The target is a DUF4942 domain-containing protein from Gammaproteobacteria.

Target sequence: MIIEQFINEKITQIRAYITAVINHSLHYTELDKFVENTMAEWTLLQVSDETPNNARERVFWHIMHELSLHSANELDYDLYLKSEISTCLEFFSGTGSYPIDCIGWRPIP

Starting nanobody, numbered sequentially along the chain: QVQLVESGGGSAQPGGSLRLSCAVSGSLFSDYVIGWFRQAPGKQRELVARIRSIGGTINYADSVKGRFTISRDNGWNTVYLQSNSLKPEDSAVYYCNVWDIDYERRAVYYYWGQGTQVTVSS

Nothing here was measured: all structures and outcomes are computed predictions.

Problem: Is the R106V candidate predicted to bind better or worse than the incumbent, the best design so far?

Solution: Much worse; predicted binding drops steeply, and the starting design stays. The binder's R106, in CDR3, lies against target W105. With valine, no reliable complex emerges, which suggests a short, branched side chain cannot replace arginine's long one against that ring.

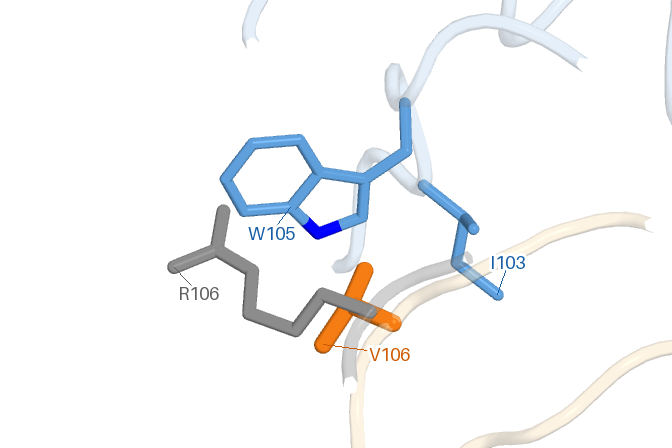
R106V near target I103 and W105, with the old side chain gray, the new one orange and target residues blue. Dashes in these pictures mark polar contacts in a single prediction; the text counts only contacts that most of the models share.

Problem: With W99V, is predicted binding tightened or loosened?

Solution: Tightened, and W99V is carried forward. The CDR3 tryptophan touches target M39, H65 and S68, whereas valine meets target L69. Binder Q44 and N59 gain contacts with target K33 and E74, respectively. Removing bulk may let the nanobody settle more closely.

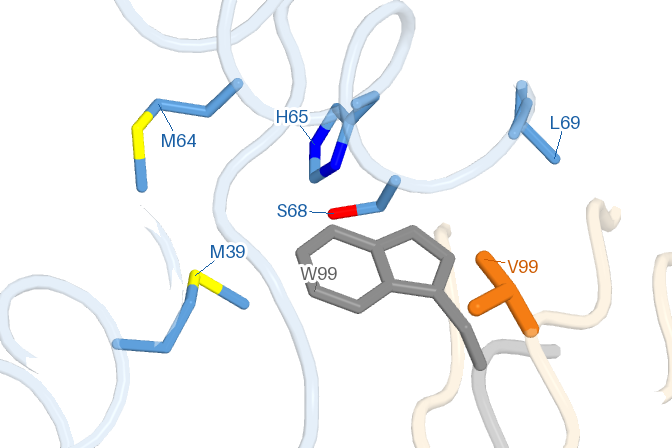
W99V with target M39, H65, S68 and L69.

Problem: Predict the consequence of V99I for target engagement.

Solution: Probably no change, so valine stays. Isoleucine keeps target L69 and adds S68, while binder R50 rearranges its hydrogen bonds to the target backbone. Either aliphatic side chain seems to fit.

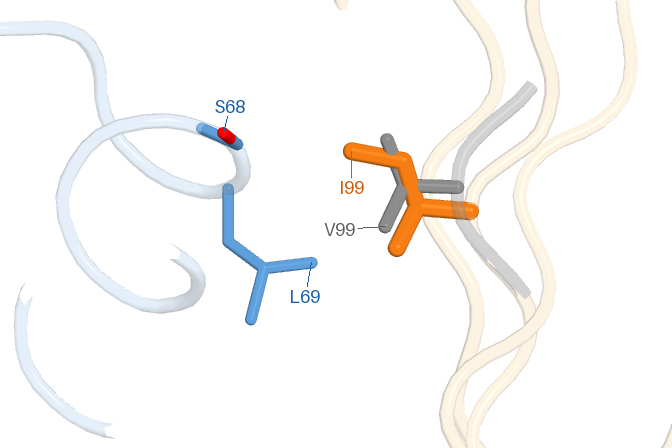
V99I with target S68 and L69.

Problem: Is R106L expected to be better, worse or the same as the incumbent?

Solution: Far worse. Leucine leaves target W105 for I103. Binder R105 gains a salt bridge to target E50, but contacts elsewhere are lost. Hydrophobicity alone apparently does not satisfy position 106.

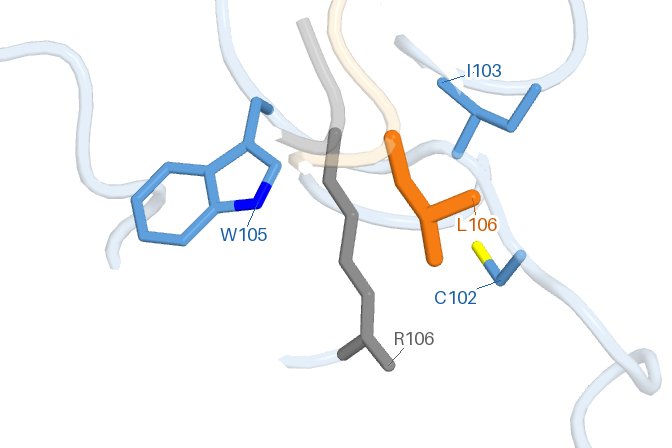
R106L with target C102, I103 and W105, the old binder overlaid on the new pose.

Problem: Does I101L show enhanced predicted affinity over the incumbent?

Solution: No, diminished. This CDR3 residue keeps its contact with target L69 and adds target I103, so the contacts do not explain the decline. Moving the side chain's branch point may spoil the fit.

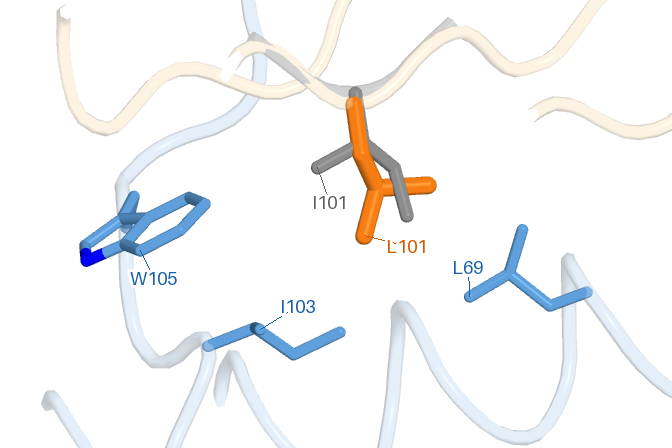
I101L with target L69, I103 and W105.

Problem: Is Y110D predicted to be a poorer binder than the incumbent?

Solution: Yes, much poorer. The binder's Y110, in CDR3, nestles against target M39, H65, S68 and P107, hydrogen-bonds to H65 and S68, and pairs its backbone with target I108. Aspartate yields no dependable pose, plausibly because a small, charged group cannot fill the ring's place.

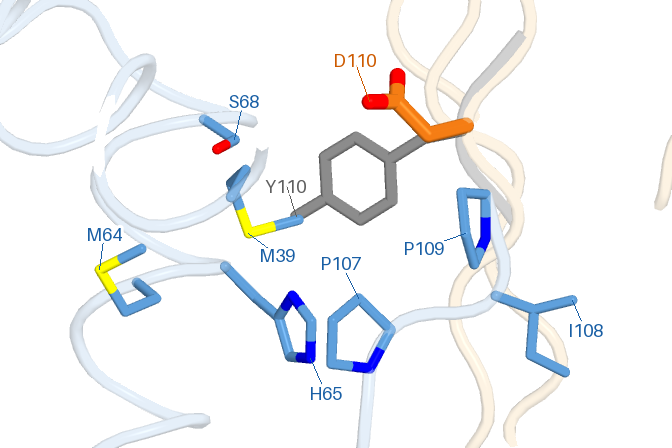
Y110D overlaid on the earlier pose, with target M39, H65, S68 and P107.

Problem: Should R106L+Y110G bind better or worse than the incumbent?

Solution: Worse; predicted binding falls sharply. The mutations remove the arginine facing target W105 and the whole tyrosine side chain, and the binder cannot be placed reliably. R106L is already damaging alone, so glycine's share is unknown.

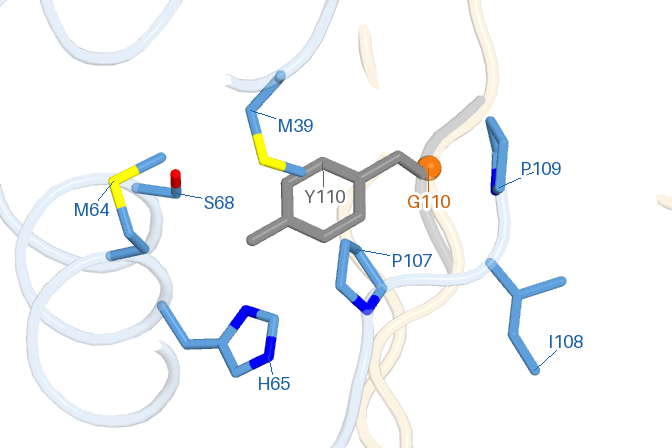
Y110G overlaid on the earlier pose, with target M39, H65, S68 and P107.

Problem: Does V33A tighten or loosen modelled binding?

Solution: It tightens it, and V33A joins W99V in the incumbent. This CDR1 position touches target L69 both before and after, and binder V99 now also reaches target S68. A smaller side chain may give L69 more room.

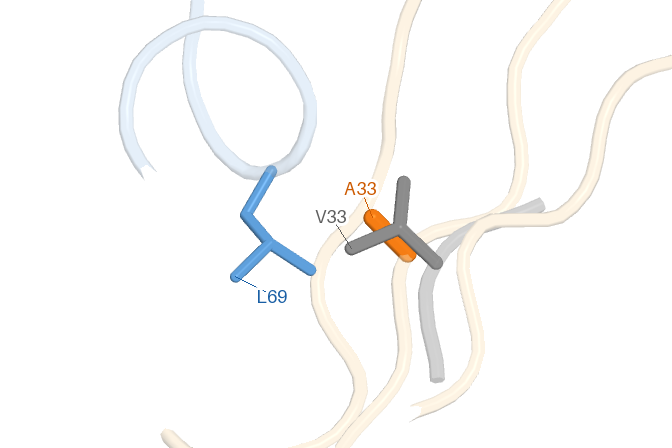
V33A with target L69.

Problem: What does Y32F+R106P do to predicted engagement?

Solution: Probably nothing, and neither mutation is kept. Either aromatic residue at CDR1 position 32 only grazes target L69. Proline, unlike leucine, preserves the contact with target W105, hinting that this contact matters more than arginine's charge.

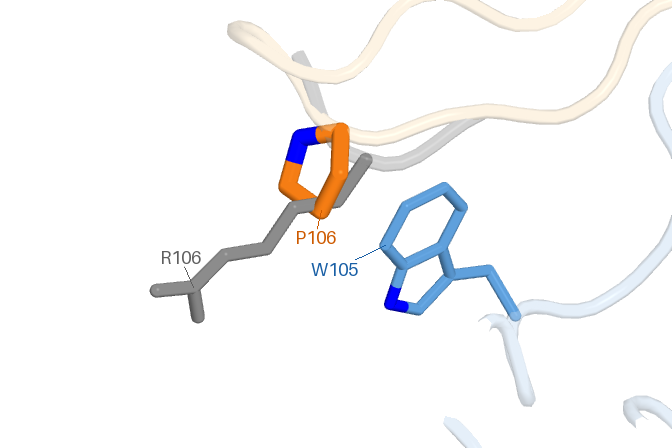
R106P with target W105.

Problem: Is I101V+Y103R predicted to be better, worse or the same as the incumbent?

Solution: Better, and both CDR3 mutations are carried forward. Valine retains target L69 and adds I103, while binder residue 103 shifts from target I103 to W105. That tryptophan now has both binder R103 and R106 against it, and arginine generally suits aromatic faces. Neither mutation can be credited separately.

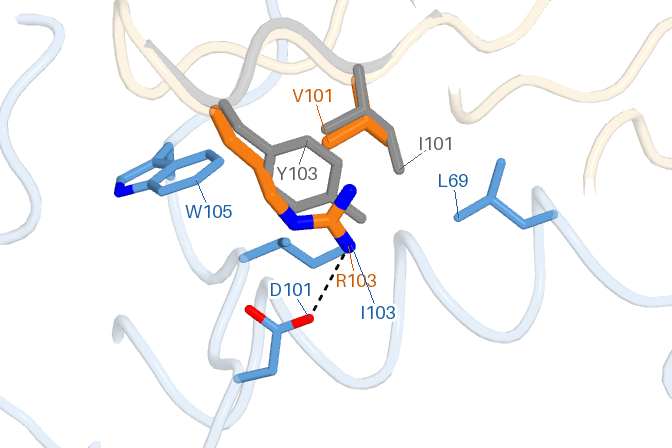
I101V+Y103R with target L69, D101, I103 and W105.

Problem: Is affinity expected to be enhanced by D102Y+R103M?

Solution: No, greatly diminished. In CDR3, D102 only brushes target W105, and its replacement finds no lasting partner. Methionine abandons W105 for target D101 and I103. Losing the tryptophan contact is a plausible cause, though either mutation could be responsible.

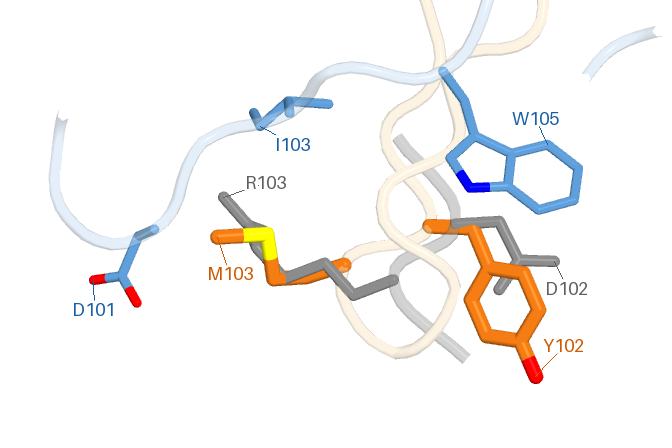
D102Y+R103M with target D101, I103 and W105.

Problem: Does N59S+A107P make a poorer binder in the prediction?

Solution: Yes, far poorer. The binder's N59, in CDR2, hydrogen-bonds to target S71, N73 and Y77; the shorter serine bonds only to E74. Proline keeps alanine's contact with target I108 but may constrain CDR3. The lost polar network is suggestive, without being isolated.

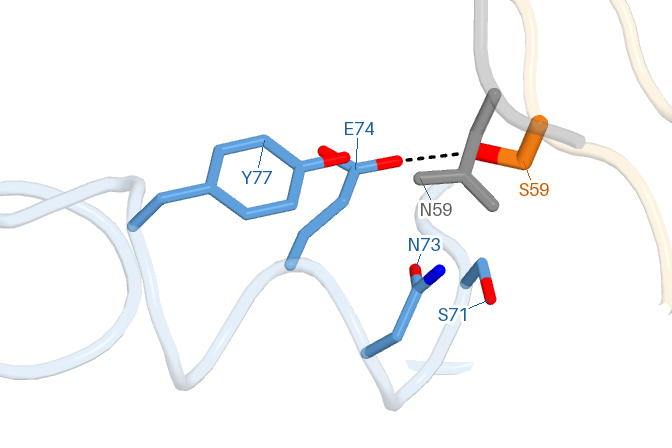
N59S with target S71, N73, E74 and Y77.

Problem: Would R103K+Y110S be expected to bind better or worse than the incumbent?

Solution: Much worse; no trustworthy complex is predicted. Lysine keeps the charge beside target W105 but lacks arginine's flat tip, while serine removes the ring beside target H65. This candidate cannot separate the effects.

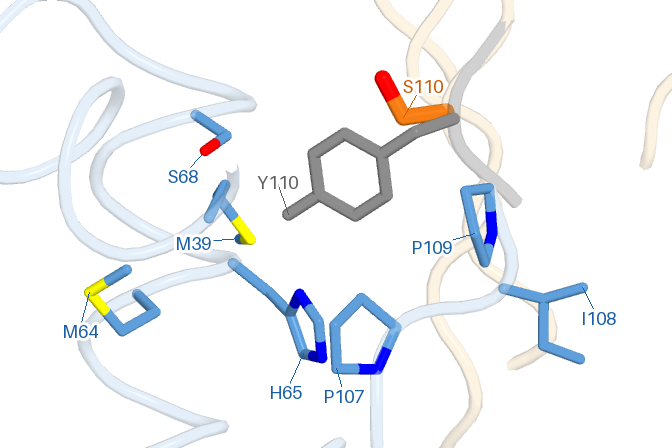
Y110S overlaid on the earlier pose, with target M39, H65, S68 and P107.

Problem: With R106Y, is computed binding tightened or loosened?

Solution: Loosened. Tyrosine settles against target D101 and I103 instead of W105, and binder N59 loses its hydrogen bonds to target N73 and Y77. A new salt bridge from binder R103 to target E66 apparently does not compensate.

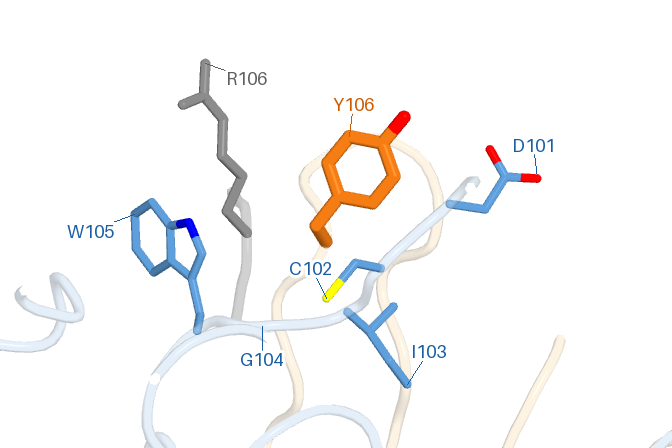
R106Y with target D101, I103 and W105.

Problem: Predict how R52V affects engagement.

Solution: Probably weaker engagement. The binder's R52, in CDR2, rests on target L69 and hydrogen-bonds to H70. Valine scarcely reaches either, so length and a polar tip both seem useful here.

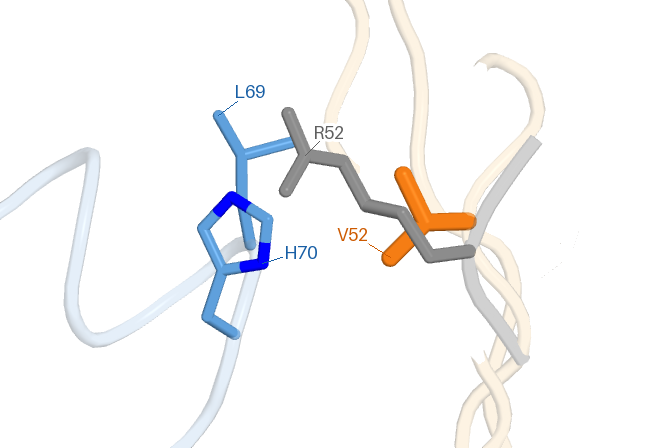
R52V with target L69 and H70.

Problem: Is R50E+Y110L expected to be better, worse or the same?

Solution: Far worse, with no reliable pose. The binder's R50, in CDR2, lies along target S68 and L69 and hydrogen-bonds to the backbone of S68 and H70. Glutamate cannot donate such bonds, and leucine lacks tyrosine's ring and hydroxyl. Either loss might suffice.

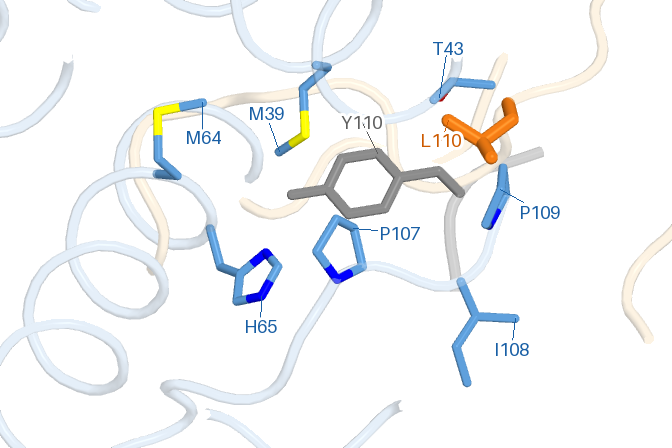
Y110L overlaid on the earlier pose, with target M39, H65 and P107.

Problem: Does R52K+R106S enhance predicted affinity?

Solution: No, it is greatly diminished. Lysine gains a salt bridge to target E74 but loses the L69 contact and the H70 hydrogen bond. Serine touches target I103 and bonds to the backbone of C102 and W105, but no longer lies against the tryptophan. New polar bonds seem a poor exchange, though the blame cannot be divided.

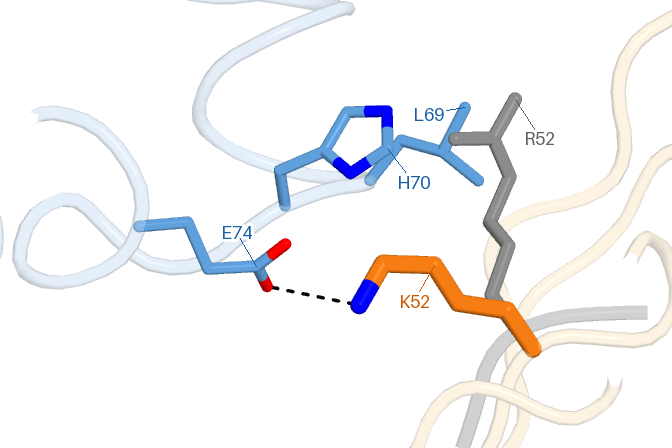
R52K with target L69, H70 and E74.

Problem: Is Y110S alone predicted to be a poorer binder than the incumbent?

Solution: Yes, much poorer. Serine loses tyrosine's contacts around target H65 and only skims target I108 and P109. A hydroxyl without the ring appears inadequate, and this mutation alone could account for the outcome of R103K+Y110S.

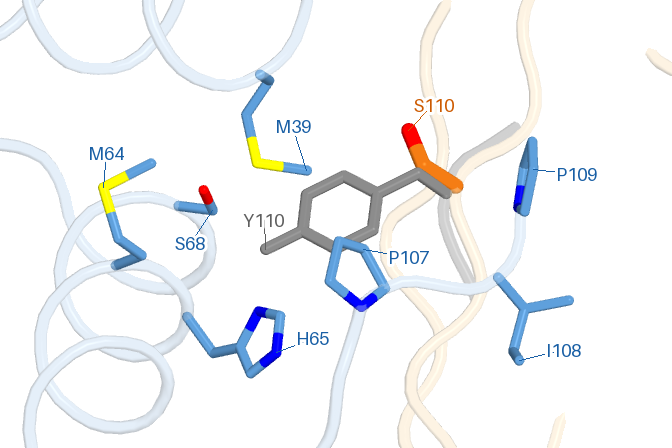
Y110S with target M39, H65, S68, I108 and P109.

The best design overall carries V33A+W99V+I101V+Y103R. It is predicted to bind far better than the start, with a confidently modelled interface.

Final sequence: QVQLVESGGGSAQPGGSLRLSCAVSGSLFSDYAIGWFRQAPGKQRELVARIRSIGGTINYADSVKGRFTISRDNGWNTVYLQSNSLKPEDSAVYYCNVVDVDRERRAVYYYWGQGTQVTVSS

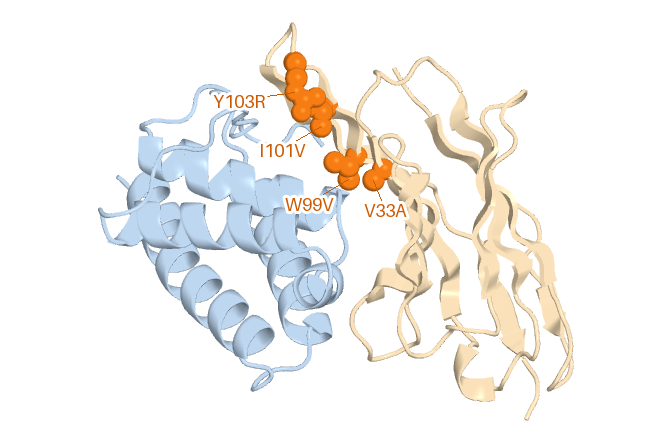
The final complex, with the target pale blue, the binder pale orange and the changed side chains as orange spheres.

The predictions favor compact aliphatic side chains around target L69: alanine at binder position 33, valine or isoleucine at 99, and valine at 101, tested only alongside R103. They favor tyrosine at binder position 110, filling the site formed by target M39, H65, S68 and P107, next to backbone pairing with target I108.

Target W105 appears to want side chains lying against it, supplied by binder R103 and R106, with proline tolerated at 106 alongside Y32F. The target stretch from S68 to Y77 suits hydrogen-bonding partners at binder R50, R52 and N59, though only R52 is tested alone.

The predictions argue against tryptophan at binder position 99, leucine at 101, shortening R52, removing the ring at 110, and mutations that draw 103 or 106 away from target W105, even when new contacts appear elsewhere.